The target was the antitoxin component of a bacterial toxin-antitoxin system.

Target sequence: MTQDKLNPVHPGEILAEEFLKPMGLTPEQLASDIGVNITQLDKIIAEKEGMNADMALRLARYFGTSPRFWTGLQADYDLDVTSEYLGNRLEQEVKPRAVAAG

Starting nanobody, numbered sequentially along the chain: EVQLVESGGGLVQAGGSLRLSCAASGFTVSSARMGWYRQAPGKQRVVVASIKRSGGTYYSNSVKGRFTISRDNAKNTVYLQMNSLKPEDTAVYYCAKYVFIISYDGYRIYYYWGQGTQVTVSS

Structure prediction before any mutation:
């Protein structure tokens, strides 16, 4: 199958829609349980702030995922957003080192 | 069975408007992240817009300010209102349903696709 270009998926959406909502868990309760500022957590859920390693470690321990689950989501989001921003510039400005005619 | 059927495509002059519809069956559109994608001849399929379960929306930079995604839960239908159309908007437009598959170490996204509807914008 051809790989399609997909829209960016922020870790905050995954947290809210795949964890909090199904579990009936409020952001306030989560912030209390993992020892973070509710304002910081709200910004992540609102997609105004990214997922850093400290938050990833706390969420992983709390929900039983790996920390890389959360940092991977953030990395994928950053790549997707940056790829959209760059458009054709990446291909135009950078040639693969290993691209050889033979 | 999940089915997505796009309609509303056609030929329109530059600067014109079209409204695409995606009629869904086999699930409730409000229970899933839904999106519109397009594929121009010889190019890969790329995202145009999406709408989250919460109602939050995303737009690619090429369409921001001109296109609007919405849904009508009573009709189980997702819409793409396309204004100020340009020849570069010419493509087959696809409706998509996202499914996130969560595991310990990662995730993946499975997509259900419609068959597409052709939009042609003449200069």
């Amino acid at each position: 199958m051809t790989q399609d270009k997909l829209n960016p998926v922020h870790p905050g959406e995954i947290l809210a829609e795949e964890f909090l909502k199904p579990m009936g868990l409020t952001p306030e309760q989560l912030a209390s349980d993992i020892g973070v500022n509710i304002t910081q957590l709200d910004k992540i859920i609102a997609e105004k702030e990214g997922m850093n390693a400290d938050m990833a470690l706390r969420l992983a321990r709390y929900f039983g995922t790996s920390p890389r689950f959360w940092t991977g989501l953030q990395a994928d989001y950053d790549l997707d957003v940056t790829s959209e921003y760059l458009g054709n510039r990446l291909e135009q400005e950078v040639k693969p080192r290993a691209v050889a005619a033979g | 069975e999940v089915q997505l059927v796009e309609s509303g495509g056609g030929l329109v002059q530059a600067g014109g408007s079209l409204r695409l519809s995606c009629a869904a069956s086999g699930f409730t559109v409000s229970s899933a992240r839904m999106g519109w994608y397009r594929q121009a001849p010889g190019k890969q399929r790329v995202v145009v817009a999406s709408i989250k379960r919460s109602g939050g929306t995303y737009y690619s930079n090429s369409v921001k300010g001109r296109f609007t995604i919405s849904r009508d839960n009573a009709k189980n239908t997702v819409y793409l209102q396309m204004n100020s159309l340009k020849p570069e908007d010419t493509a087959v437009y696809y409706c998509a349903k996202y499914v996130f598959i969560i595991s310990y170490d990662g995730y993946r996204i499975y997509y259900y696709w419609g068959q597409g509807t052709q939009v042609t914008v003449s200069s």

All structures and binding effects described here are computed predictions that only experiments could confirm.

## Variant 1: position 107

With asparagine in place of the nanobody's Tyr107, the design ranked lower. This CDR3 tyrosine had rested against target Leu73 and hydrogen-bonded to target Asp76. Asparagine can form hydrogen bonds but lacks the ring's reach and nonpolar surface, which may explain the drop. The variant could not be placed reliably on the target.

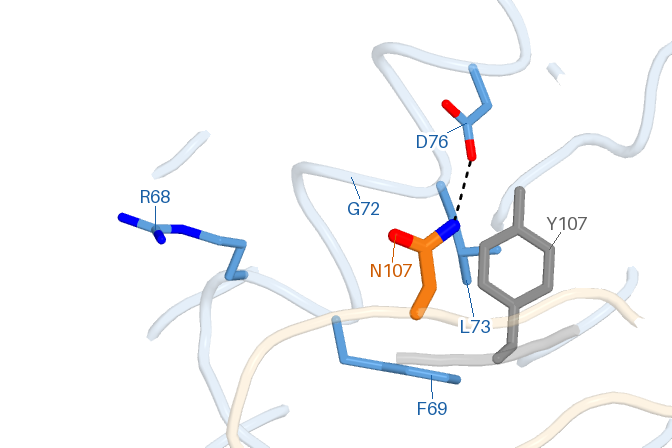
Asparagine (orange, new) in place of Tyr107 (gray, old), with target residues in blue, including Leu73 and Asp76. Each close-up shows one of several predicted models, with close polar atoms joined by dashes; a bond that most other predictions lack is treated as absent in the text.

## Variant 2: position 52

Tyrosine in place of Lys52 weakened the modelled interaction. The CDR2 lysine had lain against target Glu13 and formed a salt bridge with target Glu47. No dependable pose emerged, but removing a positive charge between two acidic residues was a plausible cause.

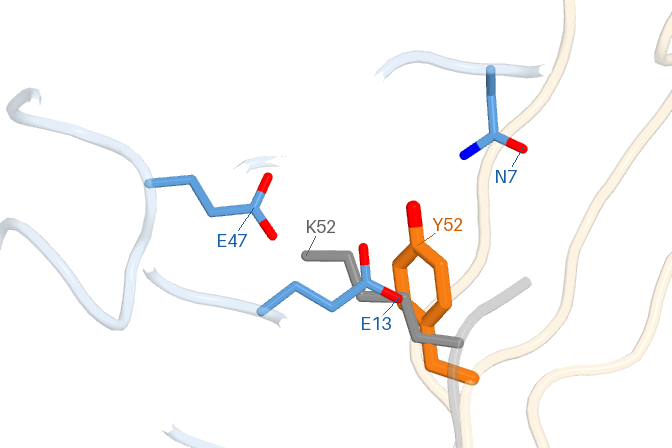
Tyrosine in place of Lys52, with target Asn7, Glu13 and Glu47.

## Variant 3: positions 53, 58, 98 and 102

This variant combined phenylalanine in place of Arg53, leucine in place of Tyr58, histidine in place of Tyr98 and tyrosine in place of Ile102. Computed binding went down. Originally, Arg53 had paired with target Glu18, both tyrosines had met target Asn7, and Ile102 had touched target Phe69. The new pose was uncertain, and no single mutation could be blamed.

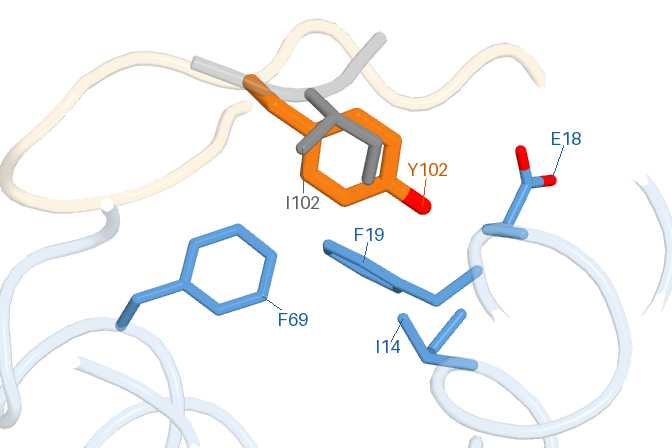
Tyrosine in place of Ile102, with target Ile14, Glu18, Phe19 and Phe69.

## Variant 4: position 111

Histidine in place of Tyr111 left the ranking about the same. Either ring at this CDR3 position leaned on target Leu6, so the contact apparently did not require tyrosine. The starting nanobody remained the best design so far.

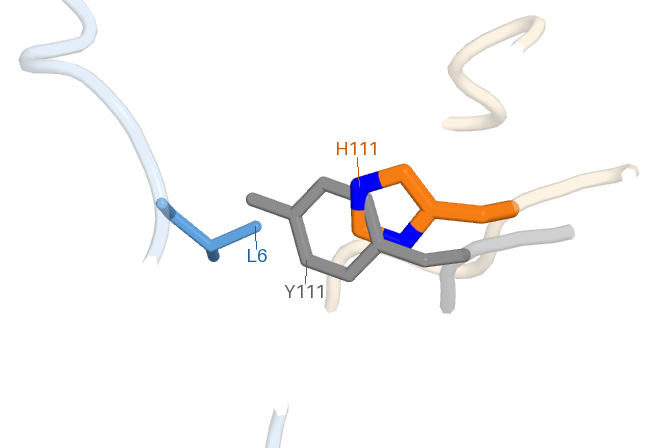
Histidine in place of Tyr111, beside target Leu6.

## Variant 5: position 104

Computed binding hardly moved with threonine in place of Tyr104, and the mutation was not kept. The CDR3 ring's contacts with target Thr65 and Ser66 disappeared, as did a hydrogen bond, but the backbone-to-backbone bond to target Ser66 survived. This suggested that the main-chain pairing mattered more than the ring.

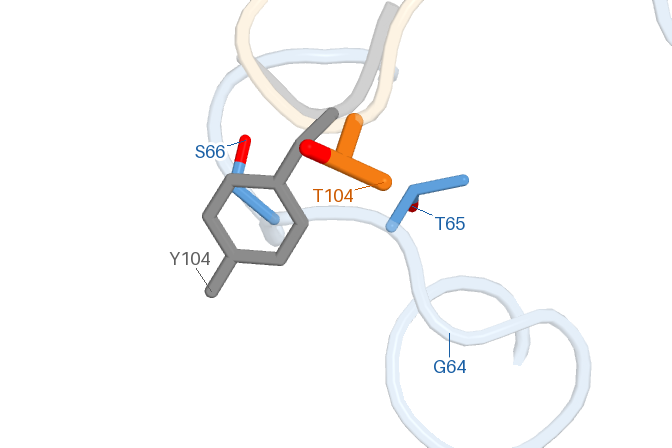
Threonine in place of Tyr104, with target Gly64, Thr65 and Ser66.

## Variant 6: positions 50, 100, 105 and 107

Tyrosine in place of Ser50, arginine in place of Phe100, leucine in place of Asp105 and tryptophan in place of Tyr107 together ranked far lower. Phe100 had nestled against target Val9, Ile14 and Glu18, while Ser50 had grazed target Asn7. Asp105 and Tyr107 had hydrogen-bonded to target Ser66 and Asp76, respectively. A charge in a partly nonpolar site, lost hydrogen bonds and crowding were all possible causes, but there was no trustworthy pose to distinguish them.

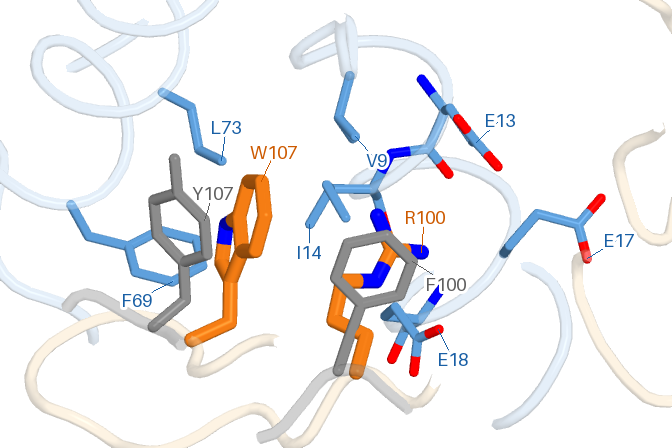
Arginine in place of Phe100 and tryptophan in place of Tyr107, overlaid on the earlier design's pose near target Val9, Ile14, Glu18 and Leu73.

## Variant 7: position 107

The modelled interaction got weaker with serine in place of Tyr107. Serine is probably too short to reproduce the tyrosine's contacts with target Leu73 and Asp76, and the binding geometry became uncertain. Together with the asparagine result, this argued against small polar residues here.

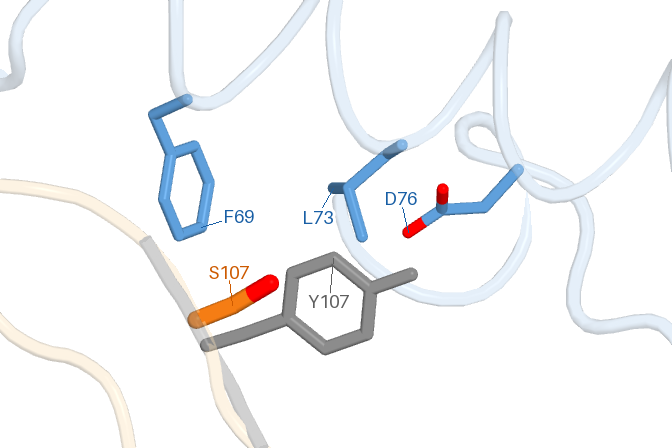
Serine in place of Tyr107, with target Phe69, Leu73 and Asp76.

## Variant 8: positions 33, 98, 102 and 104

Lysine in place of Arg33, leucine in place of Ile102 and phenylalanine in place of both Tyr98 and Tyr104 left computed binding essentially level. Lys33 preserved CDR1's salt bridge to target Glu13, and Phe104 retained the tyrosine's contacts. Phe98 lost the hydrogen bond to target Asn7, while Leu102 reached target Glu18 and Phe19 as well as Phe69. These conservative mutations may have been individually neutral or may have offset one another, and none was carried forward.

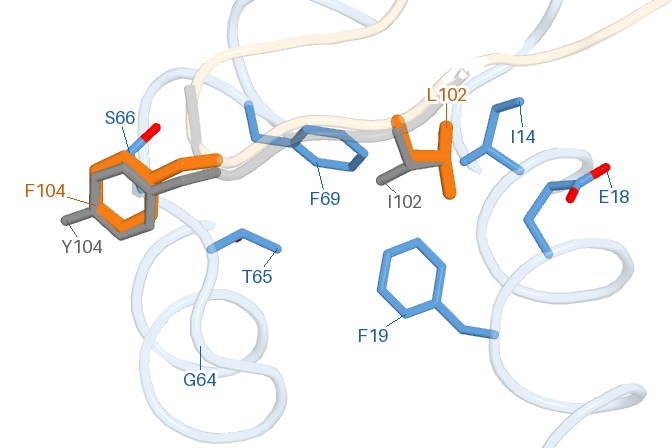
Phenylalanine in place of Tyr104 and leucine in place of Ile102, near target Phe19, Thr65, Ser66 and Phe69.

## Variant 9: position 111

With glutamine in place of Tyr111, the variant ranked alongside the starting design, which stayed the best so far. Glutamine only brushed target Leu6, so the tyrosine's closer contact seemed to contribute little.

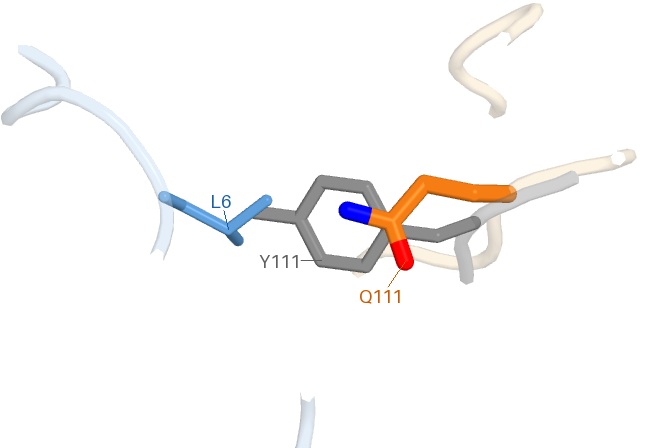
Glutamine in place of Tyr111, beside target Leu6.

## Variant 10: position 98

Arginine in place of Tyr98 made the modelled interaction far stronger, and this became the best design so far. The tyrosine had touched and hydrogen-bonded to target Asn7, whereas arginine formed salt bridges with target Glu13 and Glu18. Its long, positively charged side chain appeared well suited to this acidic helical surface.

Other contacts shifted too. Phe100 left target Val9 for target Phe69 and Leu73, Lys52 moved from target Glu13 to Glu17, and Tyr58 lost touch with target Pro8. The gain belonged to one mutation, but may have involved this resettling as well as charge pairing.

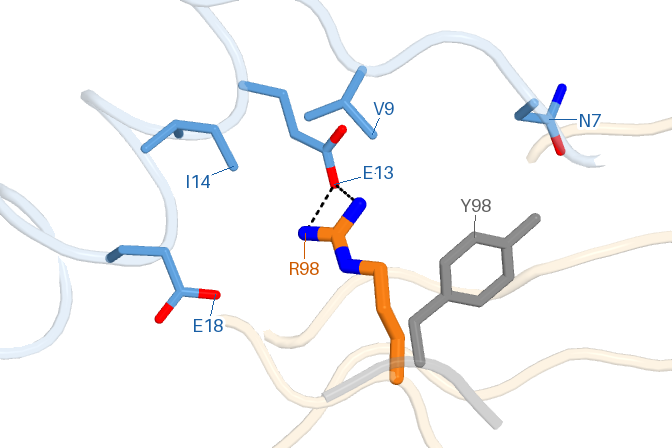
Arginine in place of Tyr98, near target Asn7, Glu13 and Glu18.

## Variant 11: position 104

Computed binding went down sharply with lysine in place of Tyr104. Lysine made no lasting contact with the target, losing even the backbone pairing with target Ser66 that threonine had preserved in the starting design. Arg98 also lost its salt bridge to target Glu18, suggesting a wider disturbance of CDR3. Added positive charge evidently did not suit every part of this target.

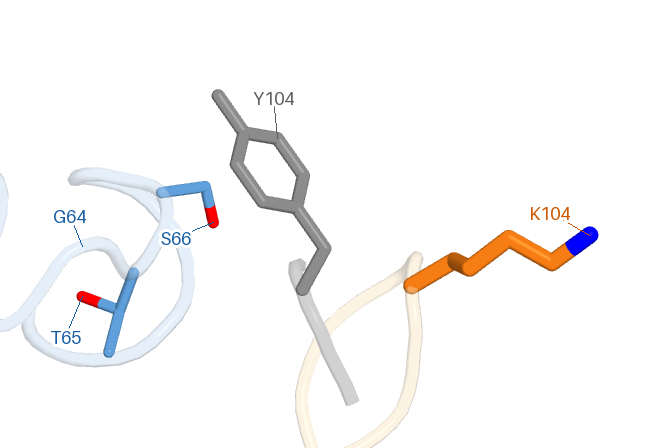
Lysine in place of Tyr104, with target Gly64, Thr65 and Ser66.

## Variant 12: position 107

Leucine in place of Tyr107 made little difference to the ranking and was not adopted. It gave up the hydrogen bond to target Asp76, but held on to target Leu73 and reached target Ile14. Among other shifts, Arg98 lost its salt bridge to target Glu13 while Arg33 gained one to target Glu18. Nonpolar contact seemed to matter more here than the hydroxyl, although asparagine and serine had been tested before Arg98 was present.

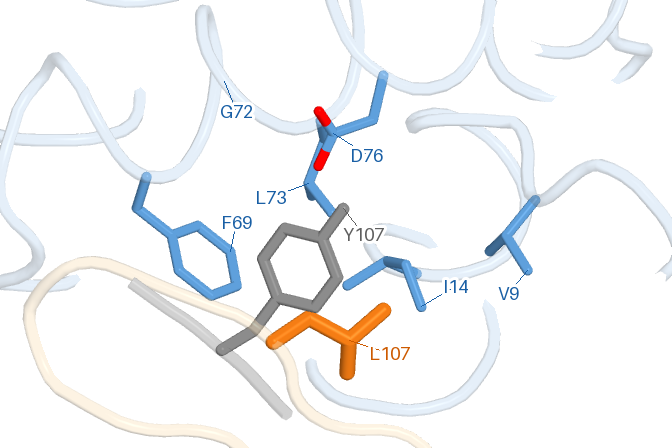
Leucine in place of Tyr107, near target Ile14, Leu73 and Asp76.

## Variant 13: positions 31, 53, 106 and 111

A variant with threonine in place of Ser31, glutamine in place of Arg53, serine in place of Gly106 and glutamine in place of Tyr111 ranked higher, and all four mutations were carried forward.

Position 53 exchanged hydrogen bonds to target Glu17 and a salt bridge to target Glu18 for close contact with Glu17 and a hydrogen bond to target Lys21. Position 31 still had no stable contact, position 106 still skimmed target Phe69, and position 111 eased away from target Leu6. Elsewhere, Ser50 gained a hydrogen bond to target Asn7 and Val47 met target Leu6, while Arg98 lost its bridge to target Glu18. These mixed changes did not clearly explain the gain or single out a mutation.

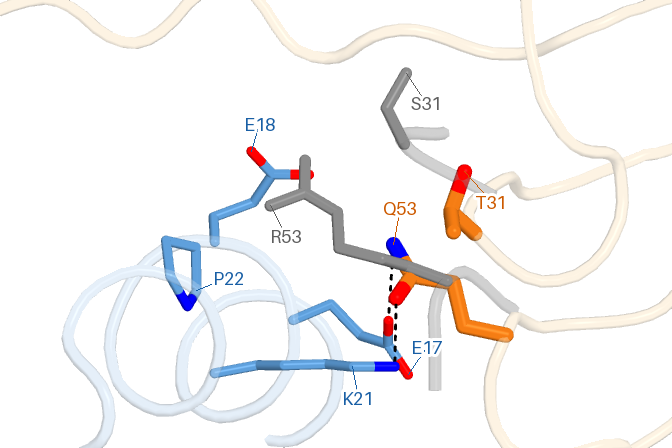
Glutamine in place of Arg53 and threonine in place of Ser31, with target Glu17, Glu18, Lys21 and Pro22.

## Variant 14: position 104

The modelled interaction held steady with phenylalanine in place of Tyr104. The ring still lay against target Thr65 and Ser66, and the backbone hydrogen bonds persisted. The hydroxyl therefore looked dispensable, though the best design so far kept its tyrosine.

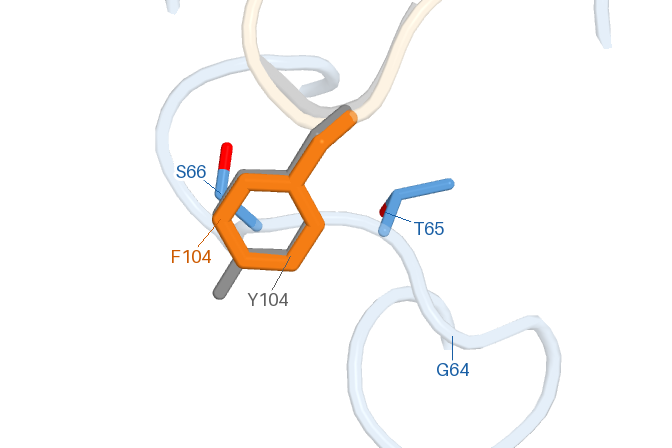
Phenylalanine in place of Tyr104, with target Gly64, Thr65 and Ser66.

## Variant 15: positions 31, 52, 53 and 98

Serine in place of Thr31, arginine in place of both Lys52 and Gln53, and tyrosine in place of Arg98 sent computed binding far down. Arg52 formed salt bridges with target Glu13 and Glu47, and Arg53 with target Glu17 and Glu18, so additional charge pairs were no guarantee of a higher rank.

In the best design so far, Arg98 had touched target Leu6 and hydrogen-bonded to target Asn7, and tyrosine kept only the former contact. Framework residues Tyr37 and Gln44 also lost hold of target Leu6 and Gln3, respectively. Variant 10 made the removal of Arg98 a likely contributor, but this combination did not isolate it.

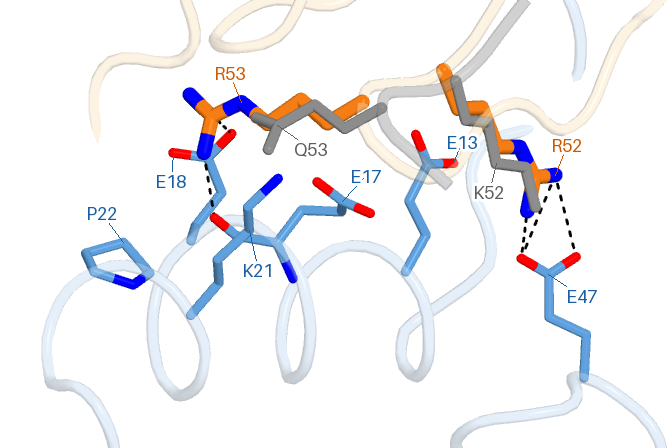
Arginine in place of both Gln53 and Lys52, near target Glu13, Glu17, Glu18 and Glu47.

## Variant 16: position 102

With proline in place of Ile102, computed binding went up, and the mutation was kept. Both residues contacted target Phe69, so the visible differences lay elsewhere. Arg98 traded its hydrogen bond to target Asn7 for a salt bridge to target Glu18, Phe100 shifted from target Val9 to Phe69, and the backbone of Ser54 gained a hydrogen bond to target Glu17. Proline restricts the backbone and may have favored a CDR3 shape that seated its neighbors better.

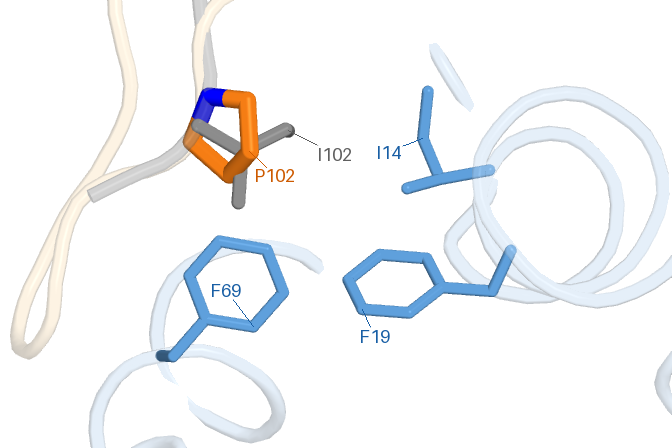
Proline in place of Ile102, with target Ile14, Phe19 and Phe69.

## The final design and what the target favored

Variant 16 was the best design overall and ranked far higher than the start, with a confidently predicted interface. It carried the new residues Thr31, Gln53, Arg98, Pro102, Ser106 and Gln111.

Final sequence: EVQLVESGGGLVQAGGSLRLSCAASGFTVSTARMGWYRQAPGKQRVVVASIKQSGGTYYSNSVKGRFTISRDNAKNTVYLQMNSLKPEDTAVYYCAKRVFIPSYDSYRIYQYWGQGTQVTVSS

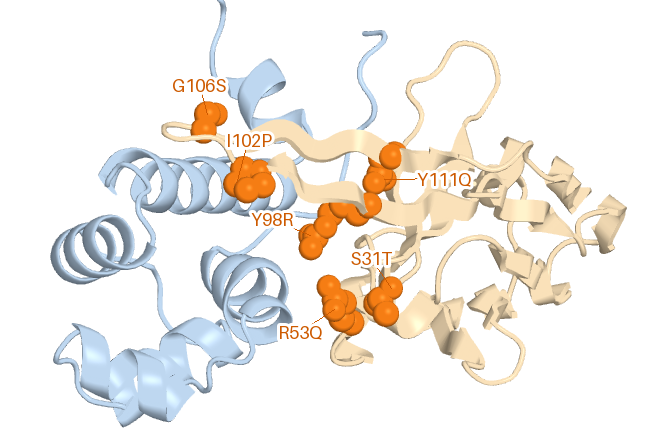
The whole final complex, with the target in pale blue, the nanobody in pale orange and side chains that differ from the start as orange spheres.

The predictions favored well-placed positive charge facing the target's acidic residues. The clearest case was arginine at binder position 98, which ended up paired with target Glu13 and Glu18, accompanied by Arg33 at target Glu13 and Lys52 at target Glu47. Position 53 could do without a charge.

They also favored nonpolar CDR3 side chains over target Ile14, Phe69 and Leu73: phenylalanine at 100, proline at 102, and tyrosine or leucine at 107. Position 104 accepted tyrosine, phenylalanine or threonine, all of which maintained the backbone pairing with target Ser66. Framework Tyr37 and residues 44 to 47 held the target's Gln3 to Asn7 segment, partly through backbone hydrogen bonds. They were never mutated, so their importance was inferred from contacts alone.

The predictions argued against small polar residues at binder position 107, lysine at 104 and tyrosine at 52. Arginine at 100 was also suspect, although it appeared only alongside other mutations.